Changes to an antibody Fv directed at a DUF4160 protein

The target is a bacterial DUF4160 domain-containing protein.

Target sequence: MAKVLREQGFRAVVYPNDHRPAHVHVIEAESEAVFDLHCPGGPPALRENYGFSRQDLRKIETILSRQITDICERWRAIHGAA

Starting Fv, numbered sequentially along each chain: VH: EVQLQQSGAELVRAGSSVKMSCKASGYTSANIYMNWVKQRPGQGLEWIGYIRPATGRAKYNEKFKGKTTLTVDKSSSTAYMQLRSLTSEDSAVYFCARGDMSRKRLEFDYWGQGTTLTVSS VL: DIQMTQTTSSLSASLGDRVTISCRASQDVMKRVNWYQQKPDGTVKLLIYYSSKLQSGVPSRFSGSGSGTDYSLTISNLEQEDIATYFCQQSMYLPFTFGGGTKLEIK

Predicted starting complex, target first:
């Protein structure tokens, strides 16, 4: 797996075996969420949630939005433009 | 078949504590989690929290964080809920209910029969 | 917290009827709505998950639908054993929350 972000006790990762559409897994201890990235510019959108509160998910979305261009470039580096 | 067997009814005095149990049969996955739900007459259902038996870690509804402690005994496949500082507001039926995170399913697919708690003053 | 509202608290219908029980979420819960049946003896079982998926062993006369904030449970061809209280629940966000329940009686 490739970490693309670590902030405020959670990490965002891109797995080499993941498929389109572009997305990122957000992991904190026993919780996981999946956001569609909507590259190149977002906005990131929640797809799946396992154990995060609404408040946590809003924080995560804000952080992903701020760094969306860098995250999308890392997705592309791993999975290509195709 | 999964079955959840809960401990029997409890009659306790206000101010005391109680610990009730939920024993699972067919409990085989590391990603099972056990939910607890409170039902007061006329008040519907409230989620208390869940515990992951594989890790012993719990998540709580904030409303119950100071009231409840969730634990597990993996060797007996039994989950426990302790309620402290009991008041009449704690009189209710309490259910355990199972989820299976290995199938990414958060719905409660099996429920125990419920434990009735009566708190007397 | 996400509020789940079942505006109908009780409902009377005849055997063979089709009934629909509504549930509204205070915000979009992305189809993570589950339906539970509580029989008069207090036992609870899952009927529908992910808005519309039928749990194994549940009769096909039960169905669910909805998206966004509006969800419903439909019981076709009502039978005597369907006397129960029906609860919706959202499982998208912690804390999980339930509707107030709809008690179904048969005339």
């Amino acid at each position: 797996m490739a970490k693309v972000l670590r902030e405020q006790g959670f990490r965002a990762v891109v797995y080499p075996n993941d498929h389109r559409p572009a997305h990122v897994h957000v992991i904190e201890a026993e919780s996981e969420a999946v956001f569609d990235l909507h590259c190149p510019g977002g906005p990131p959108a929640l797809r799946e949630n396992y154990g995060f509160s609404r408040q946590d998910l809003r924080k995560i979305e804000t952080i992903l939005s701020r760094q969306i261009t860098d995250i999308c470039e890392r997705w592309r580096a791993i999975h290509g433009a195709a | 078949e999964v079955q959840l067997q809960q401990s029997g009814a409890e009659l306790v005095r206000a101010g005391s504590s109680v610990k009730m149990s939920c024993k699972a049969s067919g409990y085989t996955s590391a990603n099972i989690y056990m939910n607890w739900v409170k039902q007061r007459p006329g008040q519907g259902l409230e989620w208390i929290g869940y515990i992951r038996p594989a890790t012993g870690r719990a998540k709580y509804n904030e409303k119950f964080k100071g009231k409840t402690t969730l634990t597990v005994d993996k060797s007996s496949s039994t989950a426990y809920m302790q309620l402290r500082s009991l008041t009449s507001e704690d009189s209710a039926v309490y259910f355990c209910a199972r989820g299976d995170m290995s199938r990414k399913r958060l719905e409660f697919d099996y429920w125990g029969q419920g434990t009735t708690l009566t708190v007397s003053s | 917290d996400i509020q789940m509202t079942q505006t109908t608290s009780s409902l009377s219908a005849s055997l063979g009827d089709r009934v629909t029980i509504s549930c509204r979420a205070s915000q979009d819960v992305m189809k993570r709505v589950n339906w539970y049946q509580q029989k008069p003896d207090g036992t609870v079982k899952l009927l529908i998950y992910y808005s519309s998926k039928l749990q194994s062993g549940v009769p096909s006369r039960f169905s669910g639908s909805g998206s966004g904030t509006d969800y419903s449970l439909t019981i076709s061809n009502l039978e005597q054993e369907d006397i129960a209280t029906y609860f919706c629940q959202q499982s998208m966000y912690l804390p999980f929350t339930f509707g107030g329940g709809t008690k179904l009686e048969i005339k």

All structures and binding outcomes described here are computed predictions rather than measurements.

The first step is heavy Lys59→Arg in CDR-H2, where the lysine hydrogen-bonds to target Ser31 and the backbone of target Gly51. With arginine in place, predicted binding is weaker than for the starting Fv, which remains the working design. No reliable pose emerges. Because the charge is conserved, the size or hydrogen-bonding geometry of the lysine probably matters.

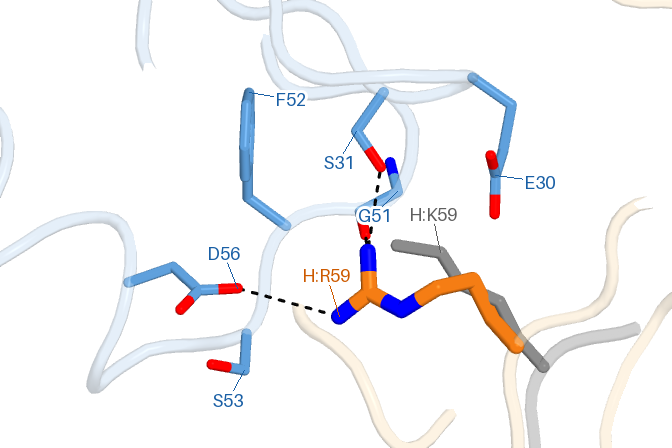
Heavy Lys59→Arg near target Glu30, Ser31 and Gly51, with the old side chain in gray, the new one in orange and target residues in blue. In every panel, a dashed line is a polar contact in that particular model; the text goes by what most predictions agree on, which may be fewer bonds.

Heavy Lys59→Ile replaces the same hydrogen-bond donor with a branched hydrocarbon. In the prediction, this binder appears to underperform the working design by a wide margin. Its placement is uncertain, but an isoleucine side chain can form neither hydrogen bond, a likely reason for the loss.

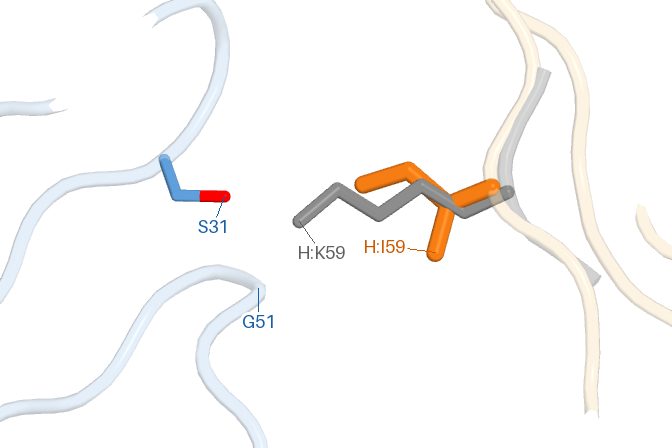
Heavy Lys59→Ile with target Ser31 and Gly51.

Light Tyr93→His changes a CDR-L3 residue that rests against target Leu46, Arg54 and Leu57. The computed affinity trails far behind that of the working design. The new contacts cannot be assigned, though a smaller, more polar ring may cover the two leucines poorly.

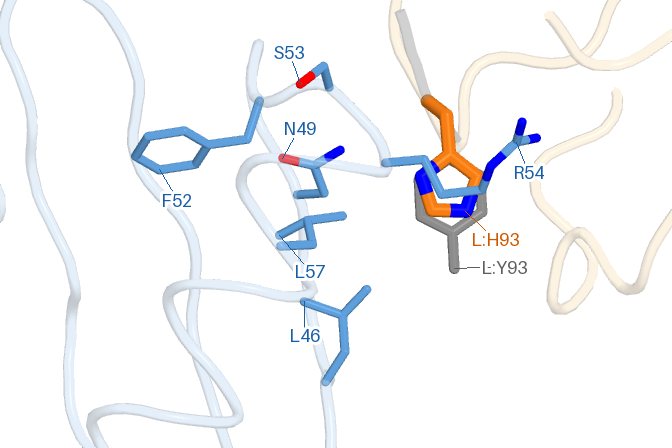
Light Tyr93→His with target Leu46, Arg54 and Leu57.

The next step pairs heavy Tyr33→Phe in CDR-H1 with light Leu94→Val in CDR-L3. The tyrosine has no persistent target contact, while the leucine lies against target Gly51. By the model's reckoning, this variant is a stronger binder, and it becomes the working design. Heavy Phe33 also lacks a persistent contact, whereas light Val94 stays against target Gly51 and adds a main-chain hydrogen bond to the backbone of target Phe52. The shorter side chain may let the backbones approach, although neither change is tested alone.

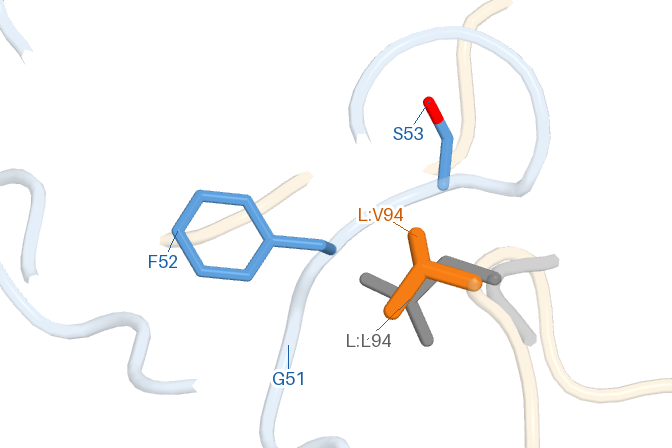
Light Leu94→Val with target Gly51, Phe52 and Ser53.

Heavy Tyr50→Gln in CDR-H2 is then combined with light Arg32→Phe in CDR-L1. The tyrosine only grazes target Gly51, and the arginine hydrogen-bonds to the backbone of target Arg47. Compared with the working design, the pair produces much looser predicted binding. The complex is not modelled with confidence. Phenylalanine cannot replace the arginine's hydrogen bond, but removing the heavy-chain ring could also contribute.

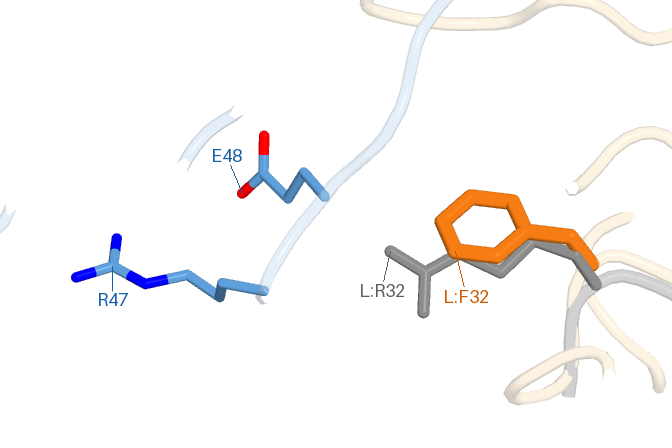
Light Arg32→Phe with target Arg47 and Glu48.

Heavy Lys59→Ala comes with light Tyr93→Phe. In the working design, the lysine makes both of its hydrogen bonds and lies against target Gly51, while the tyrosine supplements its packing with a hydrogen bond to target Arg54. The modelled interface is plausibly far less stable after these changes. No dependable pose is available, and loss of the lysine's amine, the tyrosine's hydroxyl or both may be responsible.

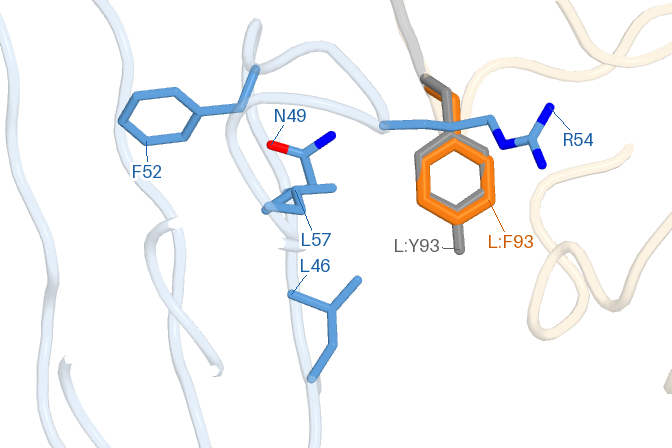
Light Tyr93→Phe with target Leu46, Arg54 and Leu57.

Heavy Arg57→Lys and light Arg32→Lys both conserve charge. The heavy-chain arginine, in CDR-H2, packs and forms a salt bridge with target Glu30, and the light-chain arginine bonds to the target Arg47 backbone. With both lysines in place, predicted binding is weaker than for the working design. Heavy Lys57 still touches target Glu30 but lacks the salt bridge, and light Lys32 holds no lasting contact. Arginine's longer reach and multiple donor groups probably help at one or both sites.

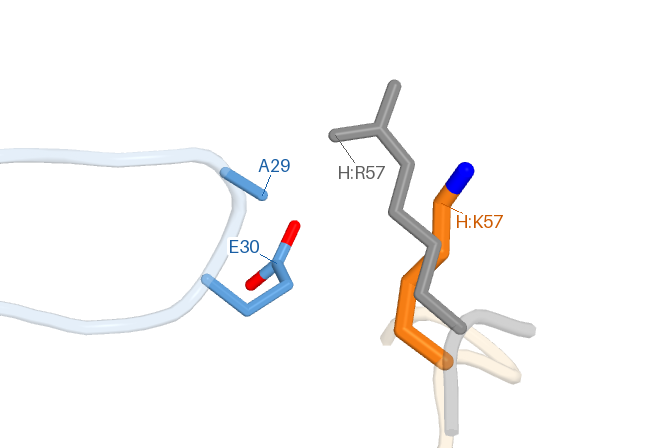
Heavy Arg57→Lys with target Ala29 and Glu30.

Heavy Lys59→Thr and light Val94→Tyr alter two residues that meet at target Gly51 and also bond to target Ser31 and Phe52, respectively. The modelled binder appears to fall far short of the working design. Its pose is unresolved. Threonine is probably too short to stand in for lysine, and tyrosine may crowd the target backbone.

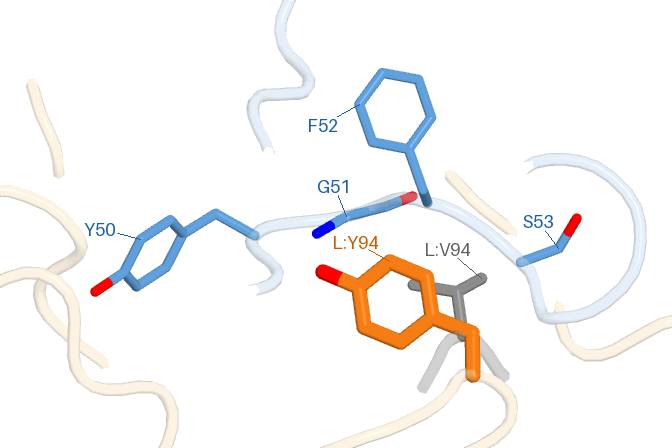
Light Val94→Tyr with target Tyr50, Gly51, Phe52 and Ser53.

Light Arg32→Lys is next paired with light Tyr93→Val, changing the residues that engage the target Arg47 backbone and the target patch of Leu46, Arg54 and Leu57. The expected affinity is far below that of the working design. No trustworthy contacts can be read, but valine seems too small to span the patch, and lysine may again miss the backbone.

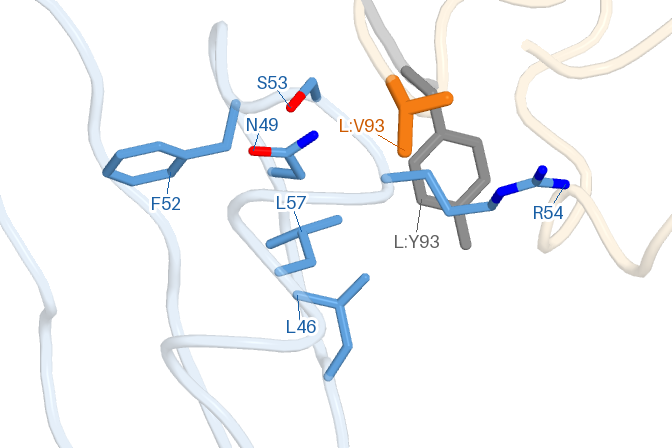
Light Tyr93→Val with target Leu46, Arg54 and Leu57.

Heavy Met101→Ala in CDR-H3 accompanies light Tyr93→Ser. The methionine, which touches target Tyr50 in the starting Fv, has no consistent contact at this stage, while the tyrosine covers its usual patch. By the model's reckoning, the variant is a much weaker binder than the working design. It cannot be placed reliably. Loss of the aromatic ring would fit the other results at light position 93, although the alanine's share is unknown.

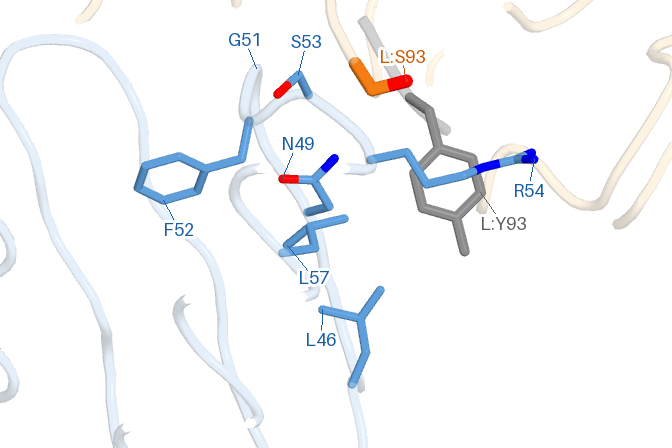
Light Tyr93→Ser with target Leu46, Arg54 and Leu57.

Light Gln27→Ser shortens a CDR-L1 residue that hydrogen-bonds to target Arg54. The change produces tighter predicted binding and joins the working design. Serine keeps the hydrogen bond, and the framework residue light Ile2 regains a contact with target Arg54 seen in the starting Fv. A smaller partner may let that arginine settle closer to the light chain.

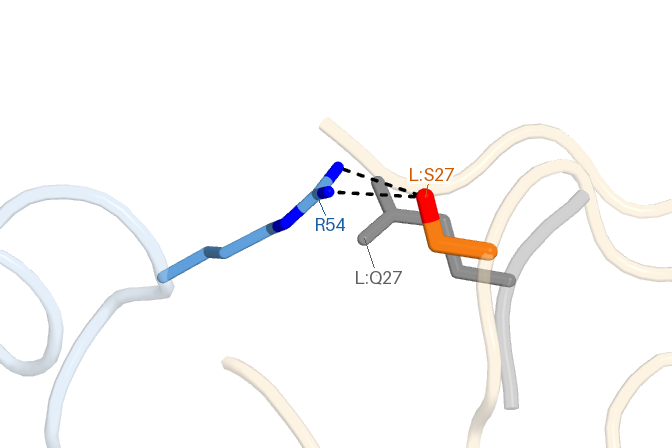
Light Gln27→Ser with target Arg54.

Heavy Arg105→Ile changes a CDR-H3 residue with no sustained target contact. The modelled interface is plausibly as stable as before, and the change is not kept. Isoleucine likewise makes no sustained contact. Heavy Lys104 gains a salt bridge to target Glu48 while light Ile2 loses its packing with target Arg54, shifts that may offset each other.

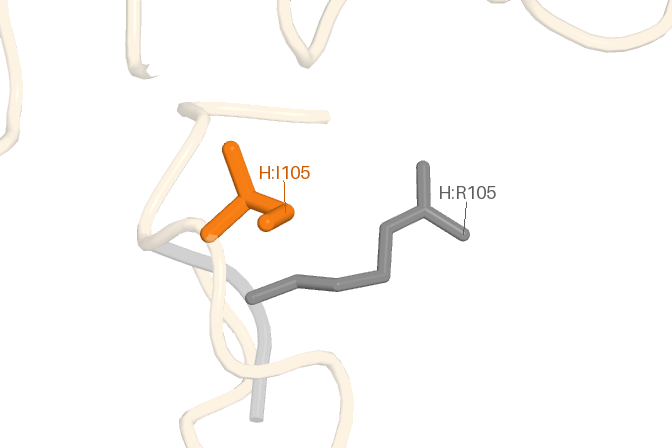
Heavy Arg105→Ile, with the old binder laid onto the new pose and no target residue near enough to draw.

Light Phe96→Trp enlarges a CDR-L3 residue that also lacks a regular target contact. With tryptophan in place, predicted binding is about the same, so the working design is unchanged. The larger ring finds no steady partner on the target, and heavy Met101, by now back against target Tyr50, loses that contact at no evident cost.

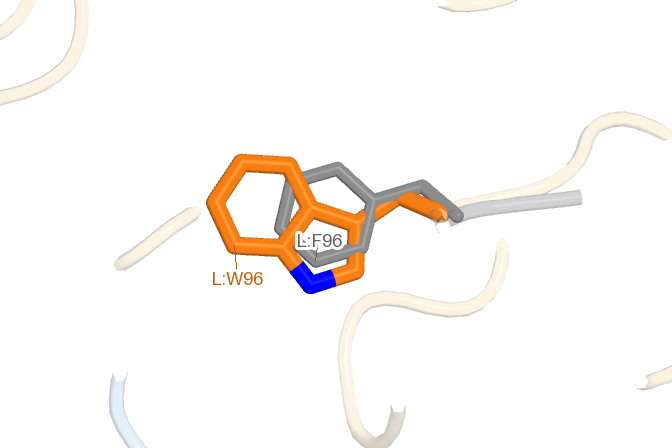
Light Phe96→Trp, with no target residue near enough to draw.

Heavy Lys104→Arg in CDR-H3 is combined with light Arg32→Met. The lysine lies against target Tyr50, and the light-chain arginine bonds to the target Arg47 backbone. In the prediction, the binder appears to underperform the working design severely. Heavy Arg104 keeps the packing, adds salt bridges to target Glu32 and Glu48, and bonds through its backbone to target Tyr50. Light Met32, however, only brushes target Asn49, and heavy Met101 leaves target Tyr50. Losing the light-chain hydrogen bond may outweigh the gains, though the two changes are not separated.

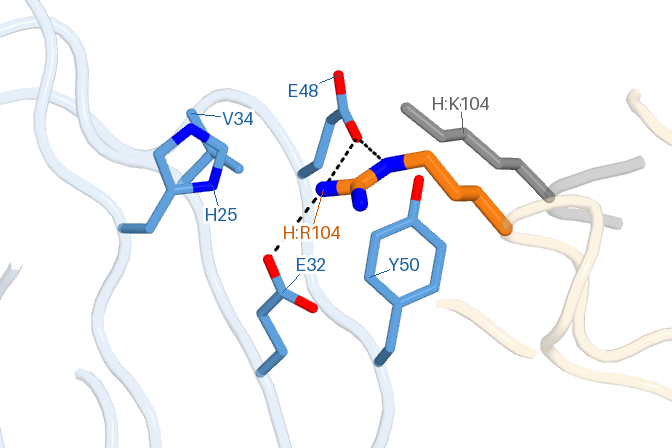
Heavy Lys104→Arg with target Glu32, Glu48 and Tyr50.

Heavy Gly99→Tyr in CDR-H3 is paired with light Phe96→Trp. Neither original residue contacts the target consistently. The computed affinity exceeds that of the working design, and both changes are kept. Heavy Tyr99 has no steady contact and light Trp96 just grazes target Gly51, but heavy Phe33, Tyr50 and Arg52 now pack around target Glu30. Heavy Lys59 gives up its bond to target Ser31 and its packing against target Gly51. Since the tryptophan alone is neutral, the tyrosine seems necessary, by itself or in combination, perhaps because its bulk repositions neighbouring loops.

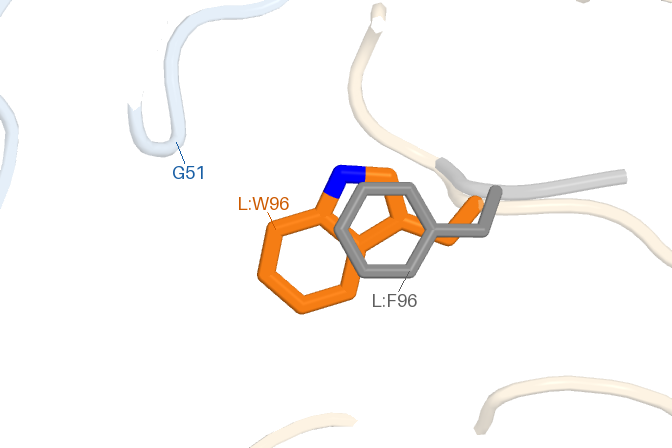
Light Phe96→Trp with target Gly51.

This variant is the best overall, with a confidently modelled interface and far stronger predicted binding than the starting Fv. It carries heavy Tyr33→Phe and Gly99→Tyr, and light Gln27→Ser, Leu94→Val and Phe96→Trp.

Final Fv: VH: EVQLQQSGAELVRAGSSVKMSCKASGYTSANIFMNWVKQRPGQGLEWIGYIRPATGRAKYNEKFKGKTTLTVDKSSSTAYMQLRSLTSEDSAVYFCARYDMSRKRLEFDYWGQGTTLTVSS VL: DIQMTQTTSSLSASLGDRVTISCRASSDVMKRVNWYQQKPDGTVKLLIYYSSKLQSGVPSRFSGSGSGTDYSLTISNLEQEDIATYFCQQSMYVPWTFGGGTKLEIK

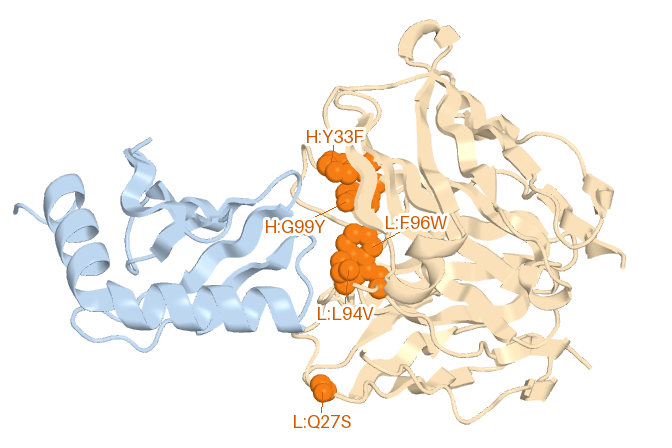
The final complex, with the target in pale blue, the binder in pale orange and side chains that differ from the start as orange spheres.

Against this target, the predictions favor lysine at heavy 59 and arginine at light 32, donating hydrogen bonds to the target backbone at Gly51 and Arg47, with the arginine also pairing with target Glu48. They favor tyrosine at light 93 against target Arg54 and Leu57, a small polar residue at light 27 beside target Arg54, and a compact hydrophobic one at light 94 along target Gly51 and Phe52. Target Glu30 is enclosed by heavy Phe33, Tyr50, Arg52, Thr55 and Arg57, apparently helped by aromatic bulk at heavy 99, while heavy Met101, Lys104 and Leu106 cover target Tyr50. The predictions disfavor replacing heavy Lys59, light Tyr93 or light Arg32, even with similar residues, although the evidence for light Arg32 comes entirely from paired changes.